A flat protein surface offers no pocket to fill, so a binder has to assemble its grip from many shallow contacts. The site here, on a fibronectin type-III domain of human Tenascin-R, is mostly a face of β-strands where small polar side chains and a few hydrophobic ones lie among three acidic residues. The problem is to cover the nonpolar patches while giving the polar and charged groups suitable partners.

The target sequence is: SPRDLMVTASSETSISLIWTKASGPIDHYRITFTPSSGIASEVTVPKDRTSYTLTDLEPGAEYIISVTAERGRQQSLESTVDAFTGFRPI

The starting design is a nanobody (VHH): DVQLVESGGGVVQPGGSLRLSCVASGYTGSFKYEGWYRQAPGKEREKVAHIFSEGSTKYADSAKGRFTISRDESKNTVYLQMNSLRPEDTAAYYCRALTSRRLEWYWGQGTLVTVSS

Predicted complex (target, then binder):
Amino acid sequence: SPRDLMVTASSETSISLIWTKASGPIDHYRITFTPSSGIASEVTVPKDRTSYTLTDLEPGAEYIISVTAERGRQQSLESTVDAFTGFRPI
Amino acid sequence: DVQLVESGGGVVQPGGSLRLSCVASGYTGSFKYEGWYRQAPGKEREKVAHIFSEGSTKYADSAKGRFTISRDESKNTVYLQMNSLRPEDTAAYYCRALTSRRLEWYWGQGTLVTVSS
Repeated sequence: SPRDLMVTASSETSISLIWTKASGPIDHYRITFTPSSGIASEVTVPKDRTSYTLTDLEPGAEYIISVTAERGRQQSLESTVDAFTGFRPI
Repeated sequence: DVQLVESGGGVVQPGGSLRLSCVASGYTGSFKYEGWYRQAPGKEREKVAHIFSEGSTKYADSAKGRFTISRDESKNTVYLQMNSLRPEDTAAYYCRALTSRRLEWYWGQGTLVTVSS
């Protein structure tokens, strides 16, 4: 499973992530990101990546972000963090 | 559907302790995120602590060292142990949860904590 998901940077509309690669063969990673005031979104990330930057996020919002590794129909345990896009809405 | 019900609030003297409980019903899956929030009169609701499905926790600076969030999955219950309470901890306390598969947010109705001498 991917491990040690961490936020490396954030802006008003983006959050940059890094994680330790999954310990076995996988097809891809899946990142879910859910704002505290809204609906979840997800992206699929190639298996050779251990970083990704989420874009087009709501400013001034908290996000719950998880990464899992997938192989066929199997999913790893997830690694989860919270992050804040530090811009205050007007 | 999913319902979160808080309990354990009350009136306590400064320096005292309370343990809040939040029982979830109407949902048979797991929660990705469970947290405690509070809202003092005239203030915005703020996060106090949260716990992720894998057990890691995080606390607001105002709660660090005094409050402990924990979970009993067999009872679908998340707890907030509050020690060394201060008057500024007076607020309505709400639990909140994000479901793992549906990724839907839910709020409880709140339980009132009053810290006064």

Residues are numbered sequentially along each chain, not by an antibody scheme. All structures and binding outcomes here are predicted by computation, and none has been measured. Every mutation is in the binder, and each variant is made from and compared with the working design, the best one so far.

## Variant 1: Ser53Asp + Leu98Trp

Ser53 in CDR2 hydrogen-bonds to the target's Glu78, and Leu98 in CDR3 rests against its Thr34 and Ile64. The variant is a poorer predicted binder, with no reliable docking arrangement. Aspartate could repel Glu78 and tryptophan could crowd the strands, but the two effects cannot be separated.

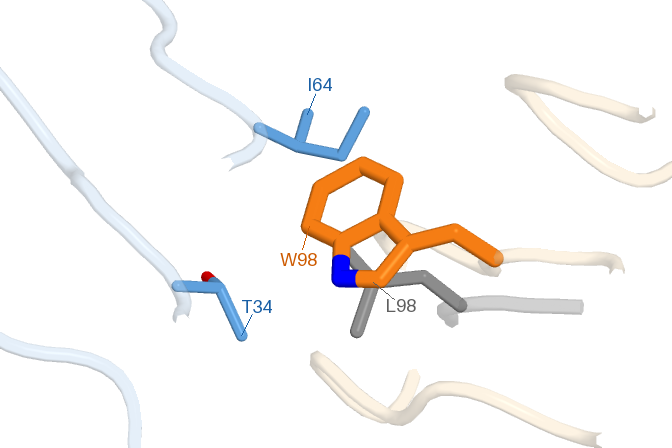
Leu98Trp beside target Thr34 and Ile64, with the old side chain in gray, the new one in orange and target residues in blue. Here and below, any dashes link polar atoms that lie close in one sampled model; only those that persist from model to model count as bonds in the text.

## Variant 2: Phe52Glu + Leu98Ile

Phe52 in CDR2 covers the target's Ile64, Thr80, Val81 and Asp82, while Leu98 meets Thr34 and Ile64. This pair gives a far poorer predicted binder, and its placement is uncertain. A carboxylate on a partly hydrophobic patch beside Asp82 is a plausible cause, though isoleucine's different branching may also matter.

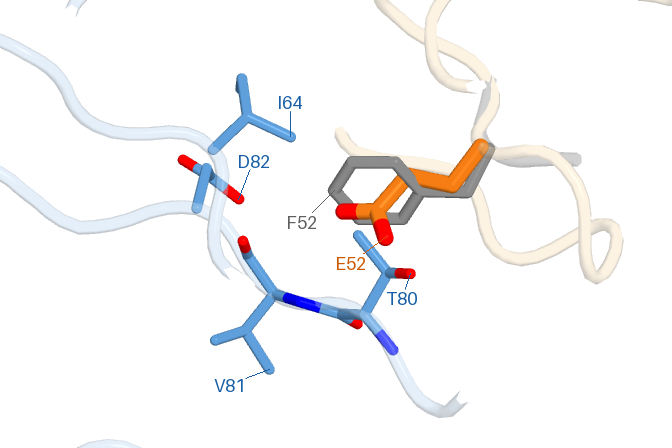
Phe52Glu near target Ile64, Thr80, Val81 and Asp82, with the variant overlaid on the earlier design's pose.

## Variant 3: Tyr33Phe + Phe52Trp

Tyr33 in CDR1 lies against the target's Ile64, which Phe52 also touches. Although both positions stay aromatic, the result is a far poorer predicted binder with no dependable pose. The larger ring at 52 may not fit, or the missing hydroxyl at 33 may contribute.

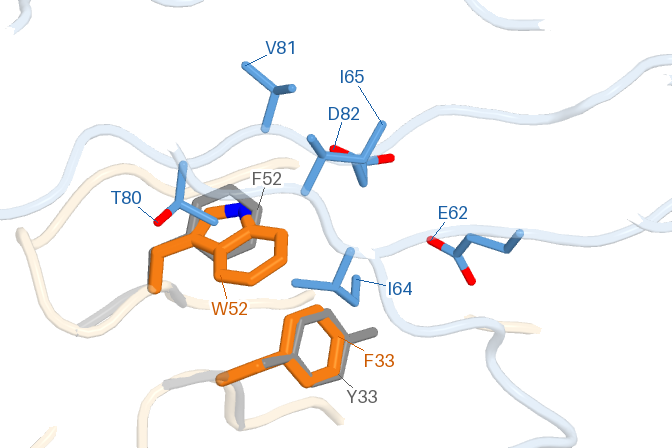
Phe52Trp and Tyr33Phe overlaid on the earlier design's pose, near target Glu62, Ile64, Thr80, Val81 and Asp82.

## Variant 4: Tyr33Trp + Leu103Met + Trp105Phe

Tyr33 touches the target's Ile64. In CDR3, Leu103 contacts target Thr32 and Ala40, and Trp105 spreads over Thr34, Pro35, Ser36 and Ile64, hydrogen-bonding to the Pro35 backbone. The variant is a far poorer predicted binder and cannot be placed with confidence. Phenylalanine lacks tryptophan's hydrogen-bonding ring NH, which is one possible explanation among three simultaneous changes.

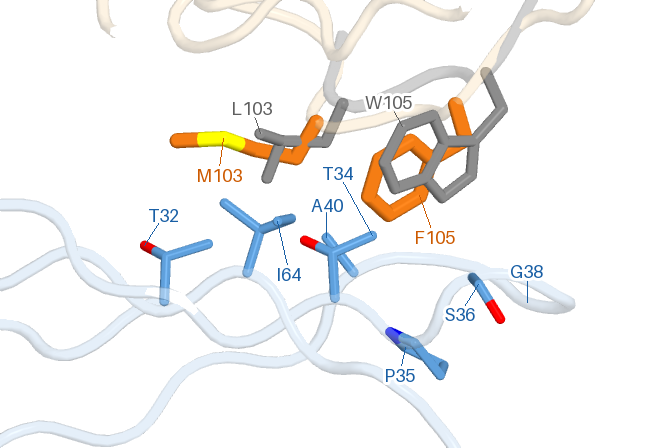
Trp105Phe and Leu103Met near target Thr32, Thr34, Pro35, Ser36, Ala40 and Ile64.

## Variant 5: Tyr33Ser + Leu98Phe

Both original residues sit against the target's Ile64, and Leu98 also reaches Thr34. Changing them yields a far poorer predicted binder, again without a trustworthy pose. Serine probably leaves Ile64 less covered, and a rigid ring at 98 may not settle where leucine does.

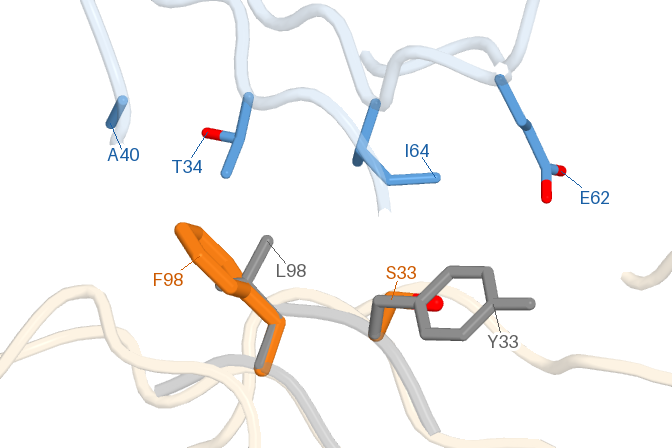
Leu98Phe and Tyr33Ser overlaid on the earlier design's pose, near target Thr34, Ala40, Glu62 and Ile64.

## Variant 6: Phe52Leu + Glu54Gln

Phe52 spans the target's Ile64 and Thr80 to Asp82, while Glu54, also in CDR2, sits close to the like-charged Glu78. This is a far better predicted binder, and it becomes the working design.

Leu52 touches just Thr80 and Val81. Gln54 lies against Ser79 and Thr80 and hydrogen-bonds to the Thr80 backbone. The binder's Ser53 and Ser100 gain hydrogen bonds to Thr80 and Glu78 respectively, while Arg96 and Trp105 lose some packing at Ser36 and Pro35. Relieving repulsion and trimming bulk may both help CDR2 settle on the strand.

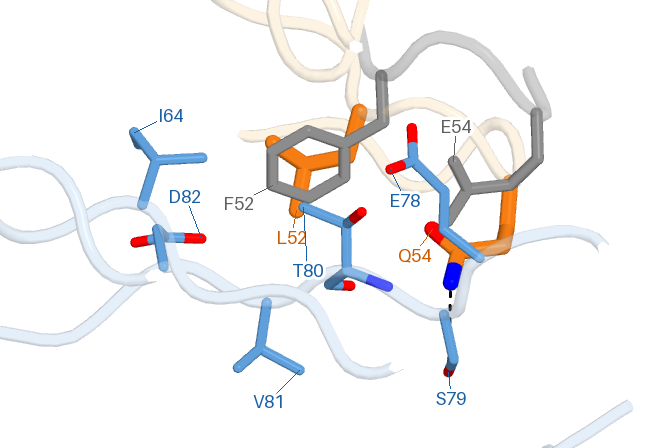
Phe52Leu and Glu54Gln near target Ile64 and the stretch from Glu78 to Asp82.

## Variant 7: Tyr33Arg

Tyr33 still rests on the target's Ile64. Arginine here makes a far poorer predicted binder. It keeps the Ile64 contact and adds a salt bridge to Glu62, while the binder's His50 loses its packing against Asp82. The salt bridge may not repay the cost of partly burying a charge beside a hydrophobic residue.

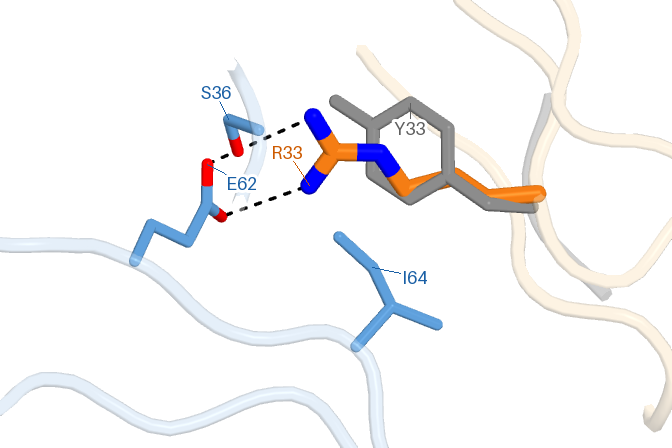
Tyr33Arg with target Ser36, Glu62 and Ile64.

## Variant 8: Lys32Leu

The binder's Lys32, in CDR1, hydrogen-bonds to target Thr32 and Ser66, presses against Ser66 and forms a salt bridge with Glu78. With leucine the design is a better predicted binder, and the mutation is carried forward.

Leu32 packs against Ser66 and Glu78. Lysine's polar bonds are gone, as is the bond from the binder's Ser100 to Glu78. Those bonds may have barely compensated for stripping water from lysine, whereas leucine covers this spot at little such cost.

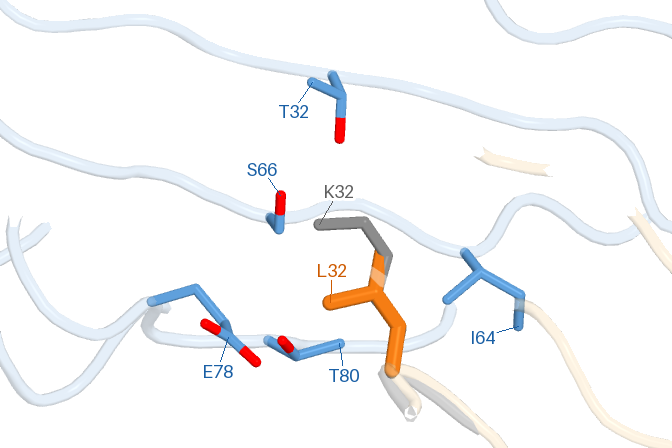
Lys32Leu among target Thr32, Ile64, Ser66, Glu78 and Thr80.

## Variant 9: Leu32Ala + Tyr33Lys

These CDR1 neighbors cover the target's Ser66 and Glu78 (Leu32) and Ile64 (Tyr33). The variant is a far poorer predicted binder with no well-defined pose. Alanine offers less packing surface, and lysine may share arginine's difficulty at 33; either could be responsible.

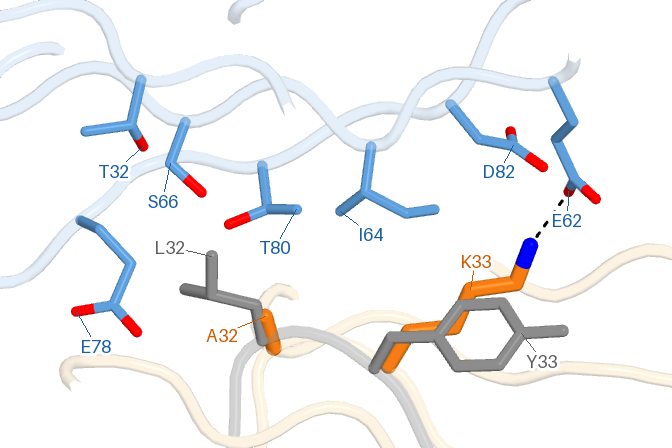
Leu32Ala and Tyr33Lys near target Glu62, Ile64, Ser66 and Glu78.

## Variant 10: Ser56Thr + Ser100Gln + Arg102Tyr

Ser100 in CDR3 only grazes the target's Glu78, and neither Ser56 in CDR2 nor Arg102 in CDR3 makes a lasting contact. Together the mutations give a better predicted binder, and all three enter the working design.

Gln100 hydrogen-bonds to the target's Gln75, and the binder's Ser30 and Ser53 gain hydrogen bonds to Glu78. Thr56 and Tyr102 make no persistent contact. Glutamine's longer reach is an appealing explanation, but indirect effects of the other two cannot be excluded.

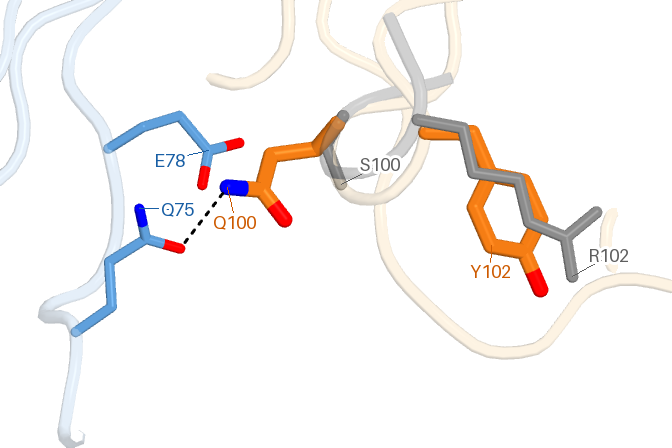
Ser100Gln and Arg102Tyr with target Gln75 and Glu78.

## Variant 11: Tyr33Leu

Tyr33 contributes its contact with the target's Ile64. The leucine variant is a comparable predicted binder, so the working design keeps tyrosine. Leu33 also touches Ile64, though the binder's His50 loses a hydrogen bond to Asp82. Uncharged packing seems to matter here more than an aromatic ring.

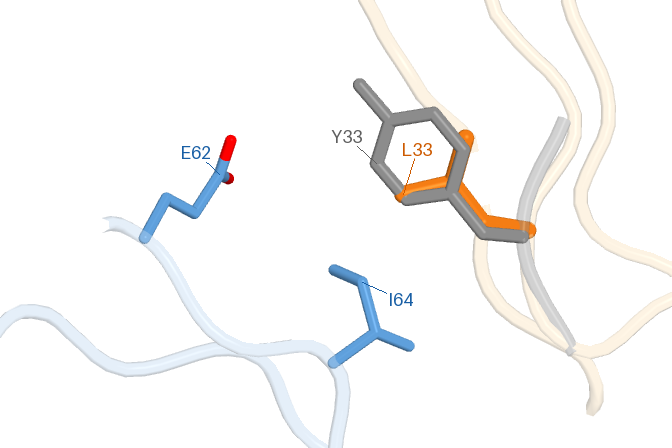
Tyr33Leu beside target Glu62 and Ile64.

## Variant 12: Ser53Asn

Ser53 now hydrogen-bonds to target Glu78 and Thr80 and nestles against Glu78. Asparagine produces a poorer predicted binder. It keeps the Thr80 bond but engages Glu78 through the backbone. The binder's Ser30 loses its Glu78 bond, and Gln100 switches from Gln75 to Glu78. The larger side chain appears to upset a network that serine fits.

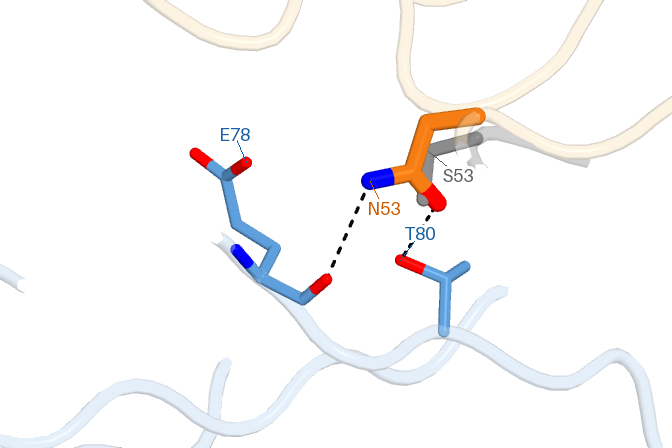
Ser53Asn with target Glu78 and Thr80.

## Variant 13: Leu32His + Ser53Asn + Arg96Ser

Leu32 covers target Ser66 and Glu78, Ser53 bonds to Glu78 and Thr80, and Arg96 in CDR3 bonds to the Ser36 backbone. The combination is a far poorer predicted binder.

His32 hydrogen-bonds to Ser66 and Glu78, but Asn53 merely touches Glu78 and Ser96 has no stable contact. Ser30 and Gln100 change partners or lose them as in variant 12. Asn53 probably explains part of the decline, and the lost backbone bond or a polar residue at 32 may add to it.

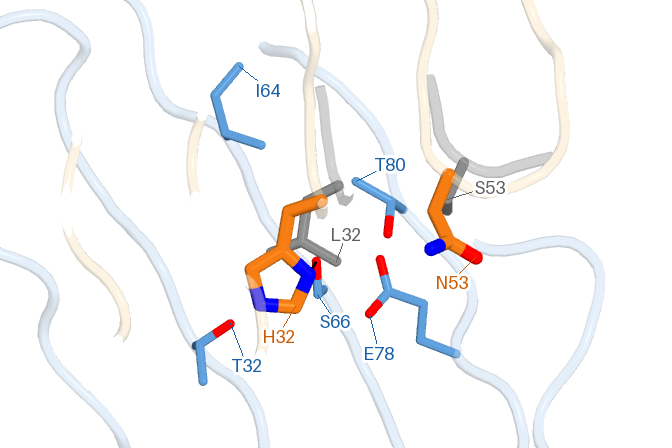
Leu32His and Ser53Asn near target Thr32, Ile64, Ser66, Glu78 and Thr80.

## Variant 14: Leu32Pro + Tyr33Leu + Leu52Arg

Leu32 meets target Ser66 and Glu78, Tyr33 meets Ile64, and Leu52 meets Thr80 and Val81. What results is a far poorer predicted binder whose position is unresolved. Since Leu33 alone is tolerated, suspicion falls on proline distorting CDR1 or arginine bringing bulk and charge onto Val81.

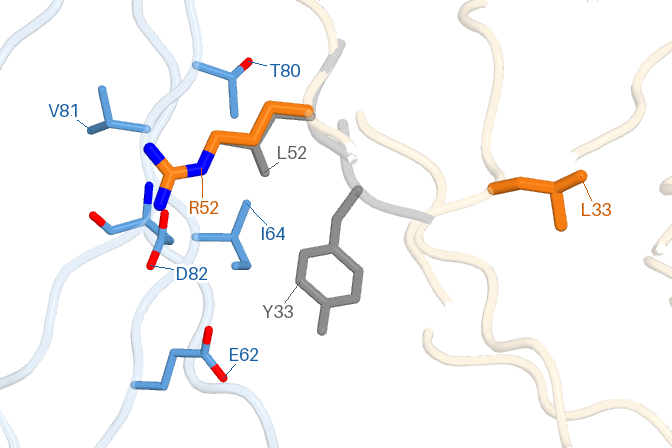
Leu52Arg and Tyr33Leu overlaid on the earlier design's pose, near target Glu62, Ile64, Thr80, Val81 and Asp82.

## Variant 15: Leu52Phe

This mutation restores the starting residue where Leu52 packs against target Thr80 and Val81. The variant is a far poorer predicted binder.

Phe52 keeps both contacts and extends to Asp82. The binder's framework Lys47 gains a salt bridge to Asp82, but His50 loses both its hydrogen bond and its packing there, suggesting that the ring crowds it out. This single change supports a real role for Leu52 in variant 6's gain.

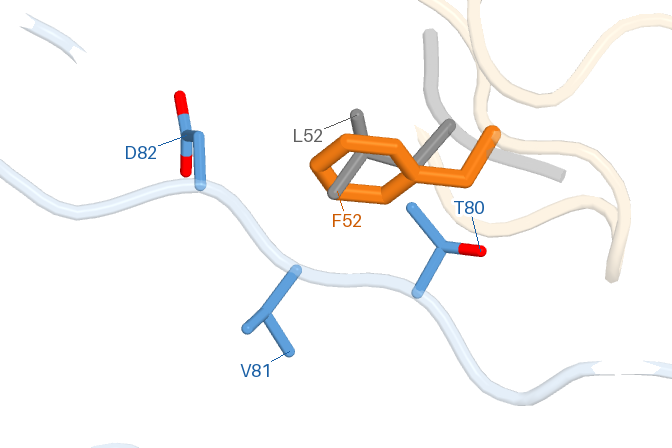
Leu52Phe against target Thr80, Val81 and Asp82.

## Variant 16: Leu103Ile

Leu103 lies against the target's Thr32 and Ala40. Its isomer gives a poorer predicted binder. Ile103 touches the same two residues, so the contacts do not explain the difference; branching nearer the backbone may suit the loop less well.

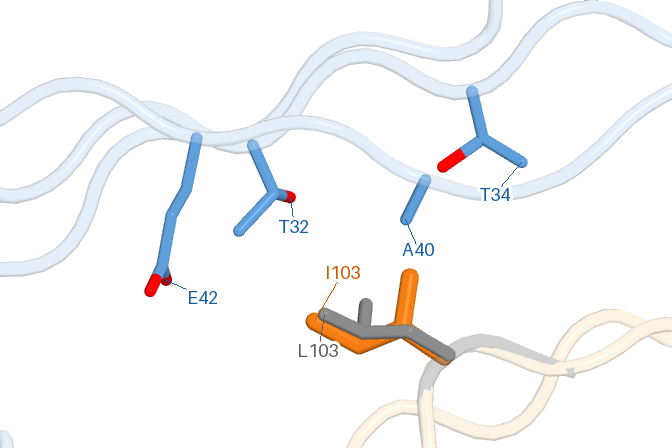
Leu103Ile near target Thr32, Thr34, Ala40 and Glu42.

## Variant 17: Ser30Asp + Phe31Leu + Leu32Ile

In CDR1, Ser30 hydrogen-bonds to the target's Glu78, Phe31 brushes it, and Leu32 packs against it and Ser66. The variant is a far poorer predicted binder.

Asp30 puts a negative charge against Glu78, Leu31 has no consistent contact, and Ile32 no longer reaches Ser66. The binder's Ser53 also loses its packing on Glu78. Repulsion is a likely contributor, though it is not isolated from the weaker packing.

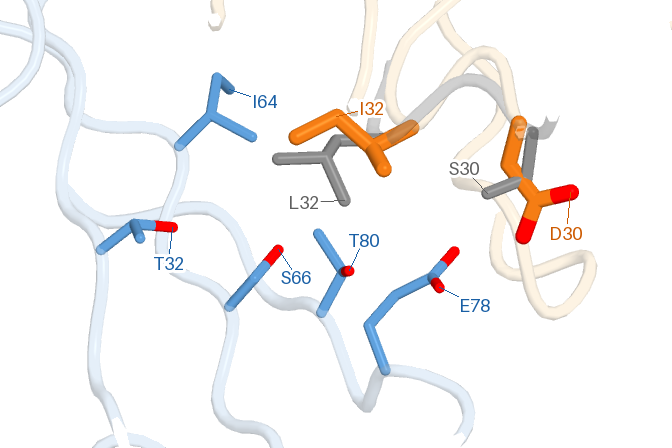
Leu32Ile and Ser30Asp near target Thr32, Ile64, Ser66, Glu78 and Thr80.

## What this target wants

The best design is variant 10, carrying Lys32Leu + Phe52Leu + Glu54Gln + Ser56Thr + Ser100Gln + Arg102Tyr. It is a far better predicted binder than the start, with a confidently modelled interface.

Its sequence is: DVQLVESGGGVVQPGGSLRLSCVASGYTGSFLYEGWYRQAPGKEREKVAHILSQGTTKYADSAKGRFTISRDESKNTVYLQMNSLRPEDTAAYYCRALTQRYLEWYWGQGTLVTVSS

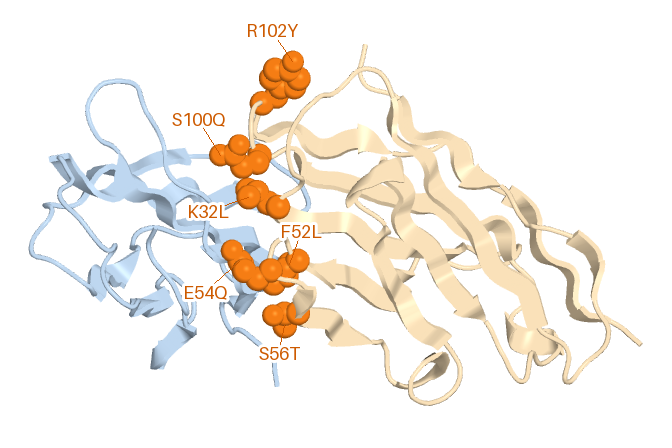
The final complex, with the target in pale blue, the binder in pale orange and side chains that differ from the start as orange spheres.

The predictions favor well-fitted, uncharged side chains across the strands. Leucine suits binder position 32 over target Ser66 and Glu78, position 52 over Thr80 and Val81, and position 103 over Thr32 and Ala40. Tyrosine or leucine at 33 covers Ile64. Leu98 and Trp105 complete the packing on Thr34 and Ile64, although neither is tested alone.

Around the target's Glu78, the predictions favor neutral hydrogen-bonding groups: serines at 30 and 53, and glutamine at 54 along the backbone, with Gln100 reaching Gln75 nearby. The binder also retains Lys47 paired with Glu62, Lys58 and His50 at Asp82, and Arg96 at the Ser36 backbone.

The predictions argue against acidic residues near Glu78, bulky or charged residues at 52, positive charge at 33, and even modest substitutions such as asparagine at 53 or isoleucine at 103. On this acidic face, an extra salt bridge is no guarantee of better predicted binding, and the fit of the side chain appears to matter more.